# Mutating a minibinder against a putative pre-16S rRNA nuclease

The target is a putative pre-16S rRNA nuclease from the PVC group of bacteria. Its binding site combines a hydrophobic loop and strand with neighboring helices, bordered by charged side chains.

Target sequence: MSRVLGVDYGERRLGFALSDEAQIIALPLGVIVVDHPRQARLAVERLIREKQVGRVVLGMPLNLNGTRGPAAAAVEHFMEQLRTTSNVPLETWDERLSSQAAERVLIAAGTRRAKRKTLTNQLAAQIMLQSYLDARQARGQNQDAWA

Starting minibinder, 92 residues: DEEDEITFLTLAVFLQQLQEMKENDPDGDELAKKKFIRLFKVHFGDVGDVEKEIYKLAKEVLKYNDPDTVAKKVVKKLKKIMAKEKIKKIRQ

The two are predicted to dock like this:
Amino acid sequence: MSRVLGVDYGERRLGFALSDEAQIIALPLGVIVVDHPRQARLAVERLIREKQVGRVVLGMPLNLNGTRGPAAAAVEHFMEQLRTTSNVPLETWDERLSSQAAERVLIAAGTRRAKRKTLTNQLAAQIMLQSYLDARQARGQNQDAWA
Amino acid sequence: DEEDEITFLTLAVFLQQLQEMKENDPDGDELAKKKFIRLFKVHFGDVGDVEKEIYKLAKEVLKYNDPDTVAKKVVKKLKKIMAKEKIKKIRQ
Repeated sequence: MSRVLGVDYGERRLGFALSDEAQIIALPLGVIVVDHPRQARLAVERLIREKQVGRVVLGMPLNLNGTRGPAAAAVEHFMEQLRTTSNVPLETWDERLSSQAAERVLIAAGTRRAKRKTLTNQLAAQIMLQSYLDARQARGQNQDAWA
Repeated sequence: DEEDEITFLTLAVFLQQLQEMKENDPDGDELAKKKFIRLFKVHFGDVGDVEKEIYKLAKEVLKYNDPDTVAKKVVKKLKKIMAKEKIKKIRQ
């Protein structure tokens, strides 16, 4: 059974989360710091191979009013680059659909400690990916995973 | 020692997500229990004899609506389980 890789894309840091093989829960996987966009692309391709990933979901950081800002444009650009080198389906997920209570826990931790930044980035990816997985389950797209 | 910060933050985030699922779905209690058990199995592998303790812990999590109180009780149990898994993972 393939896994879903969640990506919280940033200019200098990427946070990762990985689903279990049944695609029911998301777990934080790690963070990379990149100097060049190629490093980000190569890291995703490596994780796809090493973790038996069958789908990649990128968080879409829309403005609160739903419009696209520079962060959303950066995600779209990165996704286009990934399409040229990836054989697995790619999609985006609106980060505004994620748990607000979980995000409040994450923000409080990030504002208090600099060393927790890497954990905070991968937990942001986990929050986004879990929201994606839960929405798929509610629509019945993954019904057999419970049987 | 496990990093208390990593364990607590990961668990606190996950517990908030479980509470939301419980509140938003008529079958949410059963789904939350399954996700909680699966979380343990992914973090610790096949936990064998402790699976029943994990199931009981999932039921306790779903009784309470106060995430901070639940997190404190669950962290105590998780630290015990993680100590066992840490010992097993230091085999080379």

At the start, binder helix 1 lies across target P28, V105, L123 and I127, while helix 2 covers target I24, I25 and L27. All structures and outcomes here come from computation, not from an assay. Mutations always refer to the binder, and each candidate is built on and compared with the incumbent, the best design so far.

## 1. E5R

E5R reduces predicted binding. Binder E5, in helix 1, forms a salt bridge with target R116, whereas the mutant cannot be placed reliably. Reversing the charge probably turns attraction into repulsion.

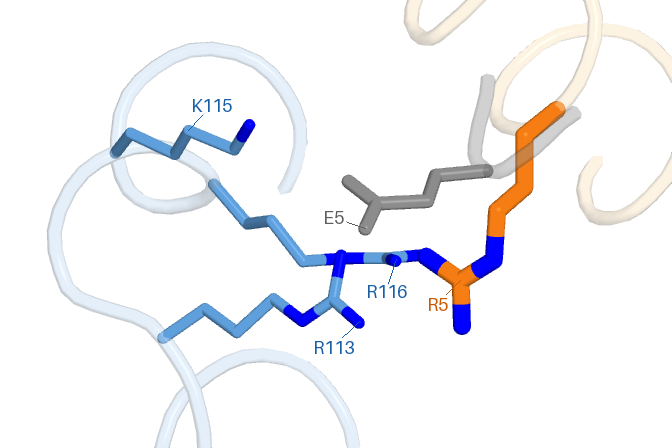
E5R overlaid on the earlier pose near target R113, K115 and R116, with the old side chain gray, the new one orange and target residues blue. In every panel, a dashed line is a polar contact in that particular model; the description keeps to bonds found in a majority of the models.

## 2. T10G and F44I

With T10G and F44I, predicted binding is essentially unchanged. Binder T10 rests on target P28; G10 instead makes a backbone hydrogen bond to target Q126. The pose shifts, bringing binder I6 and V13 against target L123, which may offset the lost packing. Position 44, in helix 2, has no steady contact either way. The starting design stays.

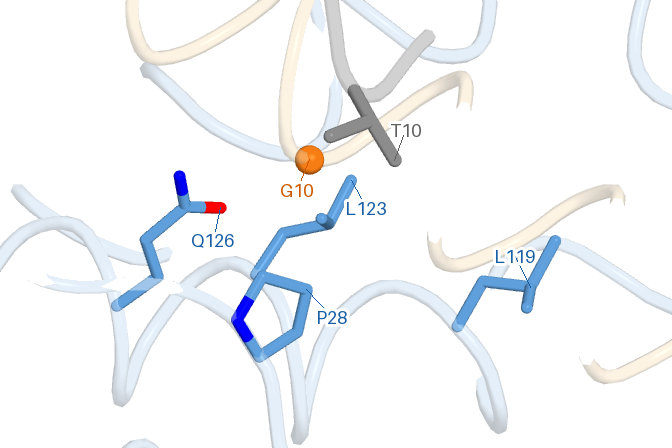
T10G with target P28, L119, L123 and Q126.

## 3. L9R and R38L

L9R with R38L is computed to be strongly unfavorable. Binder L9 touches target A109 and L123, while binder R38 pairs with target D20 and lies along I24 and I25. No dependable pose emerges for the candidate. Burying a charge, deleting a salt bridge, or both could be responsible.

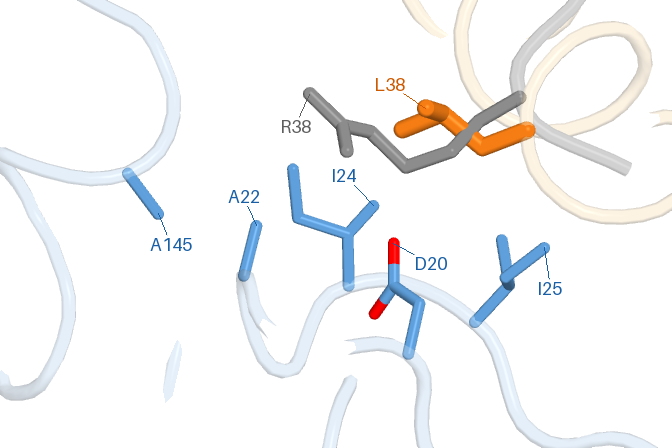
R38L overlaid on the earlier pose near target D20, I24 and I25.

## 4. K35Q

K35Q is expected to hurt binding. In helix 2, K35 contacts target I24 and W146 and forms a salt bridge with D134. With glutamine the placement becomes uncertain, plausibly because a neutral amide cannot replace the ion pair.

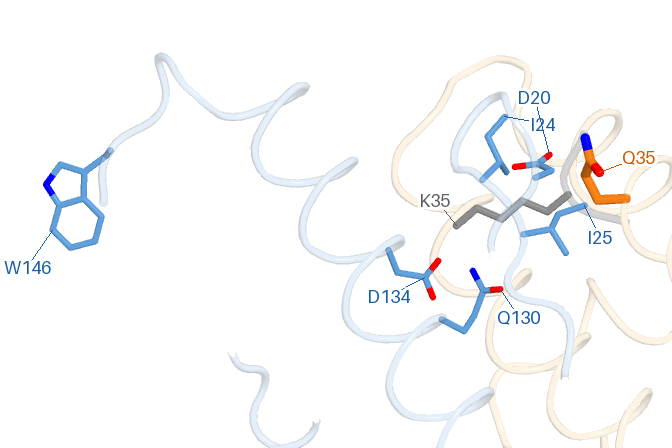
K35Q beside target I24, D134 and W146.

## 5. E20I and F40L

Predicted binding falls with E20I and F40L. Binder E20 hydrogen-bonds to target S99, while F40, in helix 2, makes no lasting contact. The candidate has no trustworthy pose. Isoleucine cannot supply that hydrogen bond, though F40L might also disturb the binder's fold.

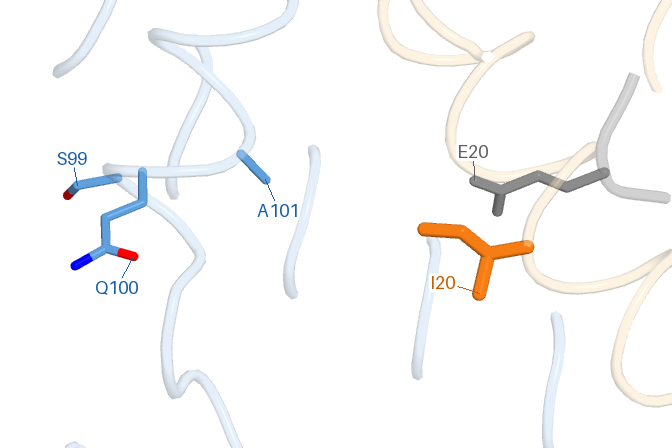
E20I near target S99, Q100 and A101.

## 6. I6M and V13A

Together, I6M and V13A improve predicted binding. In helix 1, position 6 trades target L119 for P28 and Q122, perhaps through methionine's longer, flexible reach. A13 keeps the contact with target I127 and adds L123. Binder Q16 now hydrogen-bonds to the backbone of target A101, while binder L39 leaves target L27. Neither mutation is tested alone, and both enter the new incumbent.

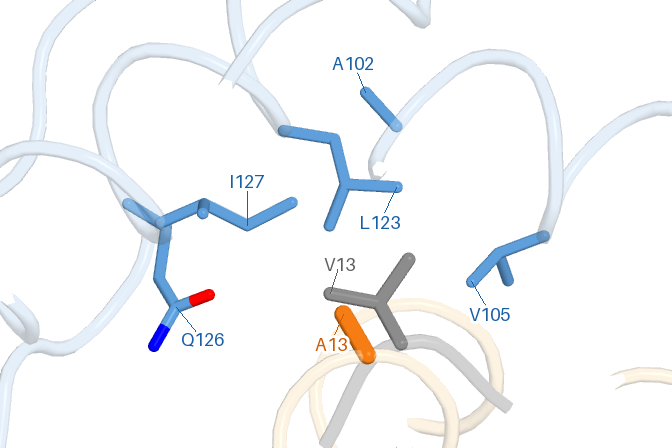
V13A among target V105, L123, Q126 and I127.

## 7. L9V and L31W

L9V plus L31W is expected to reduce affinity sharply. In the incumbent, L9 sits against target L106 and L123, and L31, in helix 2, has no stable contact. The candidate's binding mode is unresolved. Valine may be too short for those leucines, but the bulky tryptophan could also contribute.

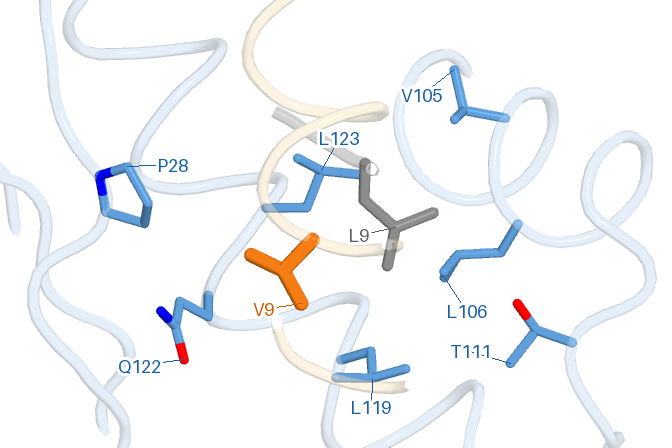
L9V overlaid on the earlier pose near target V105, L106 and L123.

## 8. F14Y and V75L

F14Y and V75L leave predicted binding about level. Either ring at position 14 meets target Q130. In helix 4, V75 touches target A108 and A109, but L75 touches only A108. Binder Q16 also loses its hydrogen bond, so the contacts do not explain the even result. Neither mutation is kept.

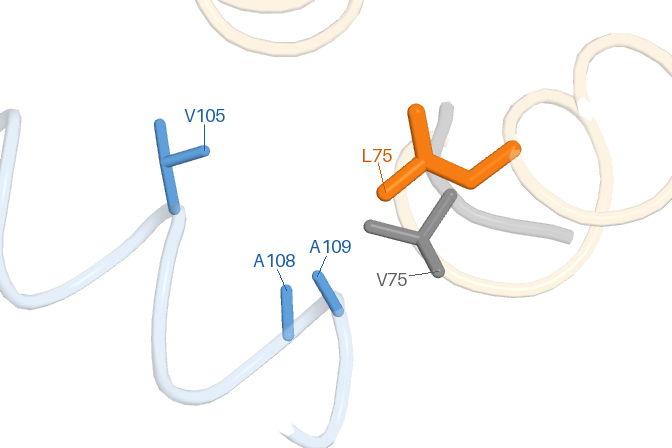
V75L facing target V105, A108 and A109.

## 9. F14M and D68A

The pair F14M and D68A is computed to be unfavorable. Position 14 moves from target Q130 to I25. In helix 4, the salt bridge from D68 to target R104 gives way to an alanine that only grazes A108, and binder L9 loses target L123. The missing charge is a plausible cause, though it is not isolated.

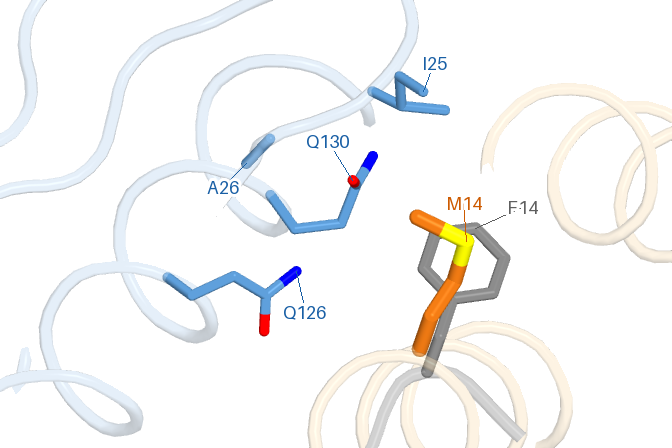
F14M with target I25, A26, Q126 and Q130.

## 10. M6L and A13L

Predicted binding is greatly reduced by M6L and A13L. Binder M6 contacts target P28 and Q122, and A13 contacts target L123 and I127; the candidate finds no reliable placement. Leucine may overfill the space at 13 or fit less well than methionine at 6.

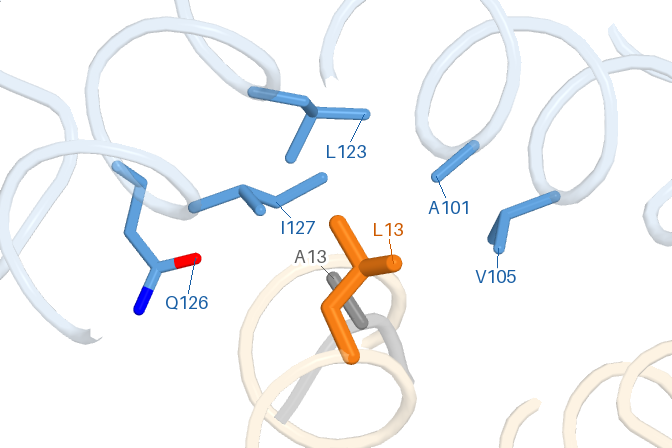
A13L among target V105, L123, Q126 and I127.

## 11. D68W and K79N

D68W with K79N is expected to hurt binding. W68 lies on target A108 and A109 but gives up the R104 salt bridge, and N79, also in helix 4, drops a faint contact with A109. Helix 1 gains packing, while binder Q16 and K35 lose hydrogen bonds. The added packing apparently does not repay the lost polar interactions.

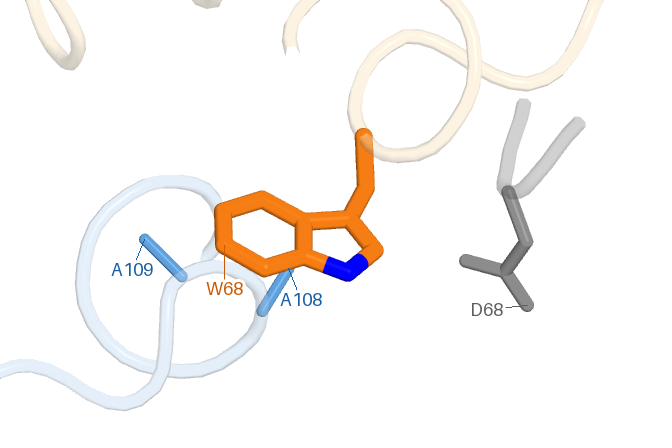
D68W near target A108 and A109, with the old binder overlaid on the new pose.

## 12. A71L

A71L is expected to enhance affinity. In helix 4, A71 touches target R104, whereas leucine reaches A108. Binder F14 gains target I25 and binder Q17 gains Q130, although binder P67 loses R104. The larger hydrophobic side chain probably fills space against the target helix. This candidate becomes the incumbent.

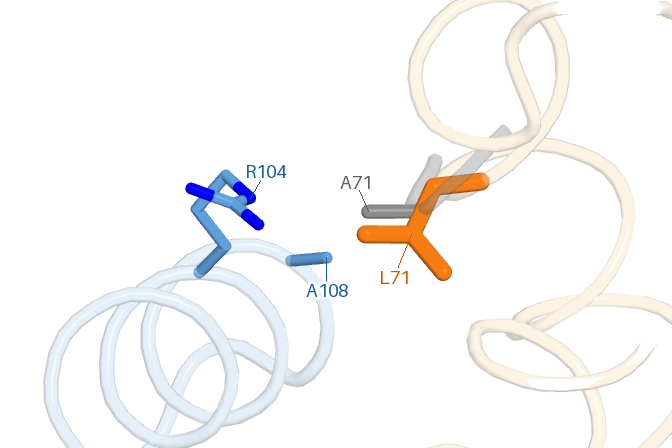
A71L beside target R104 and A108.

## 13. K35R

K35R is computed to be highly unfavorable. Arginine keeps lysine's contact with target I24 and its salt bridge to D134, and adds packing on I25. However, the hydrogen bond to target Q137 disappears, as does the one from binder Q16 to target A101. This suggests that geometry matters here as well as charge.

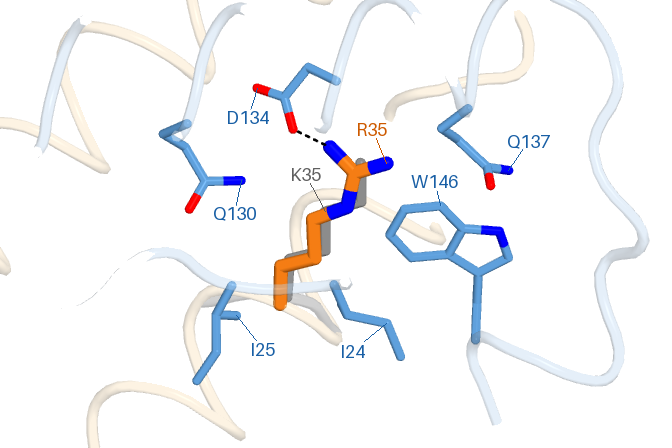
K35R with target I24, I25, D134 and Q137.

## 14. K79A

K79A makes no appreciable difference to predicted binding. The lysine only brushes target A109, and alanine has no steady contact, so there is probably little to lose. The incumbent retains K79.

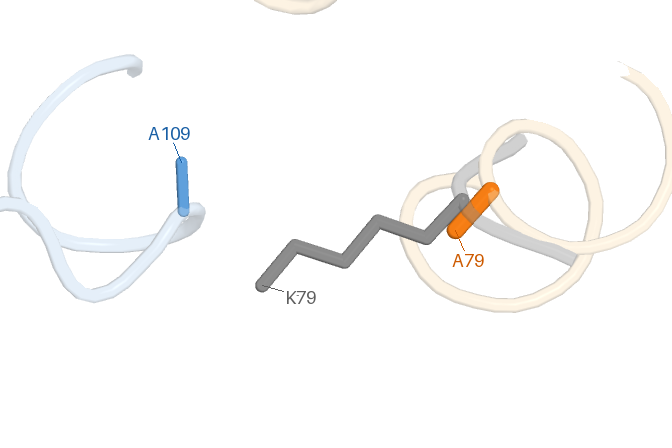
K79A near target A109.

## 15. A13V and V75L

Predicted binding is improved by A13V with V75L. V13 retains target L123 and I127 and adds V105 and Q126, while L75 covers target A108 and A109 as valine did. Binder T10 gains a backbone hydrogen bond to target Q126, and binder L39 regains L27. Fuller packing at 13 is a reasonable explanation, but neither mutation is isolated. Both are carried forward, restoring the original valine at 13.

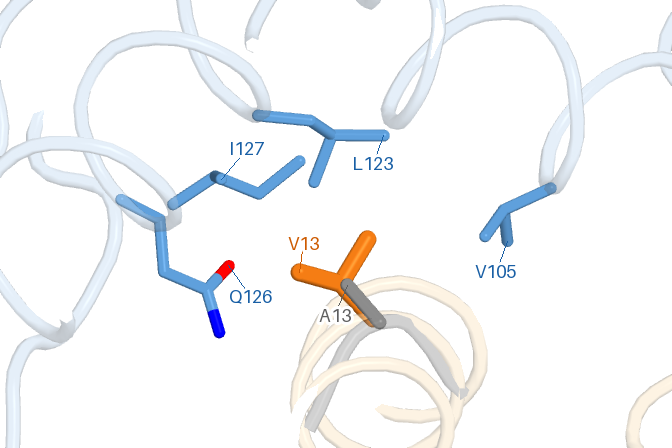
A13V among target V105, L123, Q126 and I127.

## 16. T10A and K35R

Combining T10A and K35R greatly reduces predicted binding. In the incumbent, T10 engages target P28 and Q126, and K35 engages target I24, D134 and Q137. The candidate cannot be positioned with confidence. K35R alone is very costly in candidate 13 and may suffice here, leaving the effect of T10A unknown.

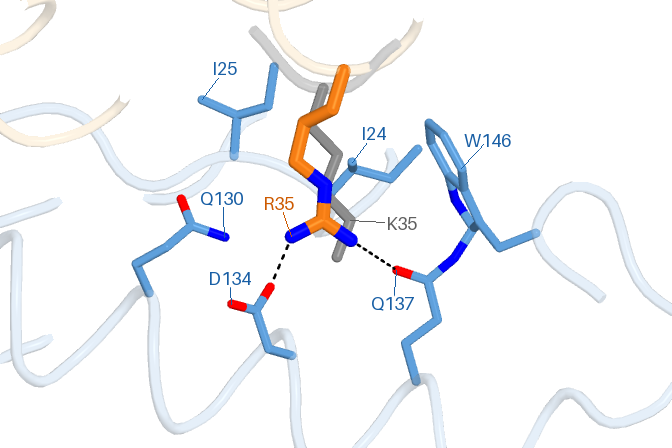
K35R beside target I24, Q130, D134 and Q137.

## 17. A12R

A12R is expected to reduce affinity substantially. In helix 1, A12 lightly touches target V105, whereas arginine presses against V105 and A108. Despite some new packing elsewhere, binder T10 and Q16 lose their hydrogen bonds and binder V13 loses target Q126. A long, charged side chain on this nonpolar patch may nudge the helix out of position.

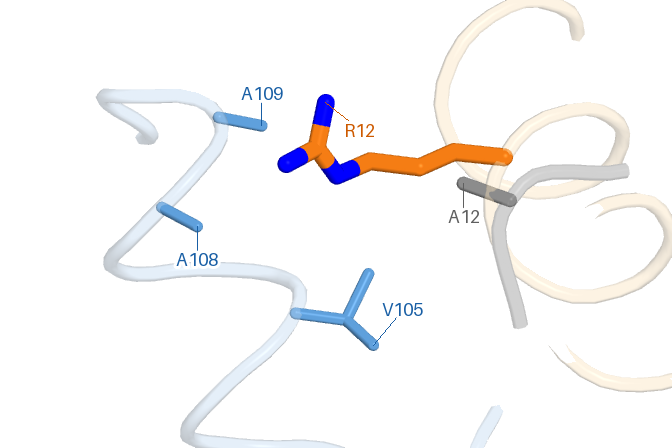
A12R facing target V105, A108 and A109.

## The final design

The best design is candidate 15, which differs from the start by I6M, A71L and V75L. Its predicted binding is greatly improved over the starting design, and its interface is modelled with confidence.

Final sequence: DEEDEMTFLTLAVFLQQLQEMKENDPDGDELAKKKFIRLFKVHFGDVGDVEKEIYKLAKEVLKYNDPDTVLKKVLKKLKKIMAKEKIKKIRQ

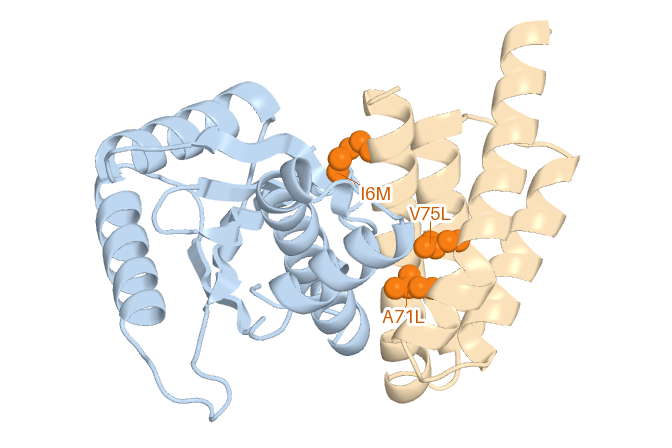
The final complex, with the target pale blue, the binder pale orange and side chains that differ from the start as orange spheres.

## What this target wants

On binder helix 1, the predictions favor a closely fitted hydrophobic face: M6 at target P28, L9 at L106 and L123, and a compact V13 among V105, L123 and I127. Around these, they favor an acidic E5 near target K115 and R116, a small residue at 12, and Q16 within hydrogen-bonding reach of the target A101 backbone.

On helix 2, they favor lysine at 35, engaging target D134 and Q137. The best model also pairs binder R38 with target D20 and sets L39 and V42 against target L27. On helix 4, it places leucines at 71 and 75 over target A108 and an acidic D68 opposite R104.

The predictions disfavor arginine at 5, 12 or 35, and glutamine at 35. More tentatively, since the evidence comes from paired mutations, they argue against shortening or charging L9, putting leucine at 13, or removing the charges of E20, R38 and D68.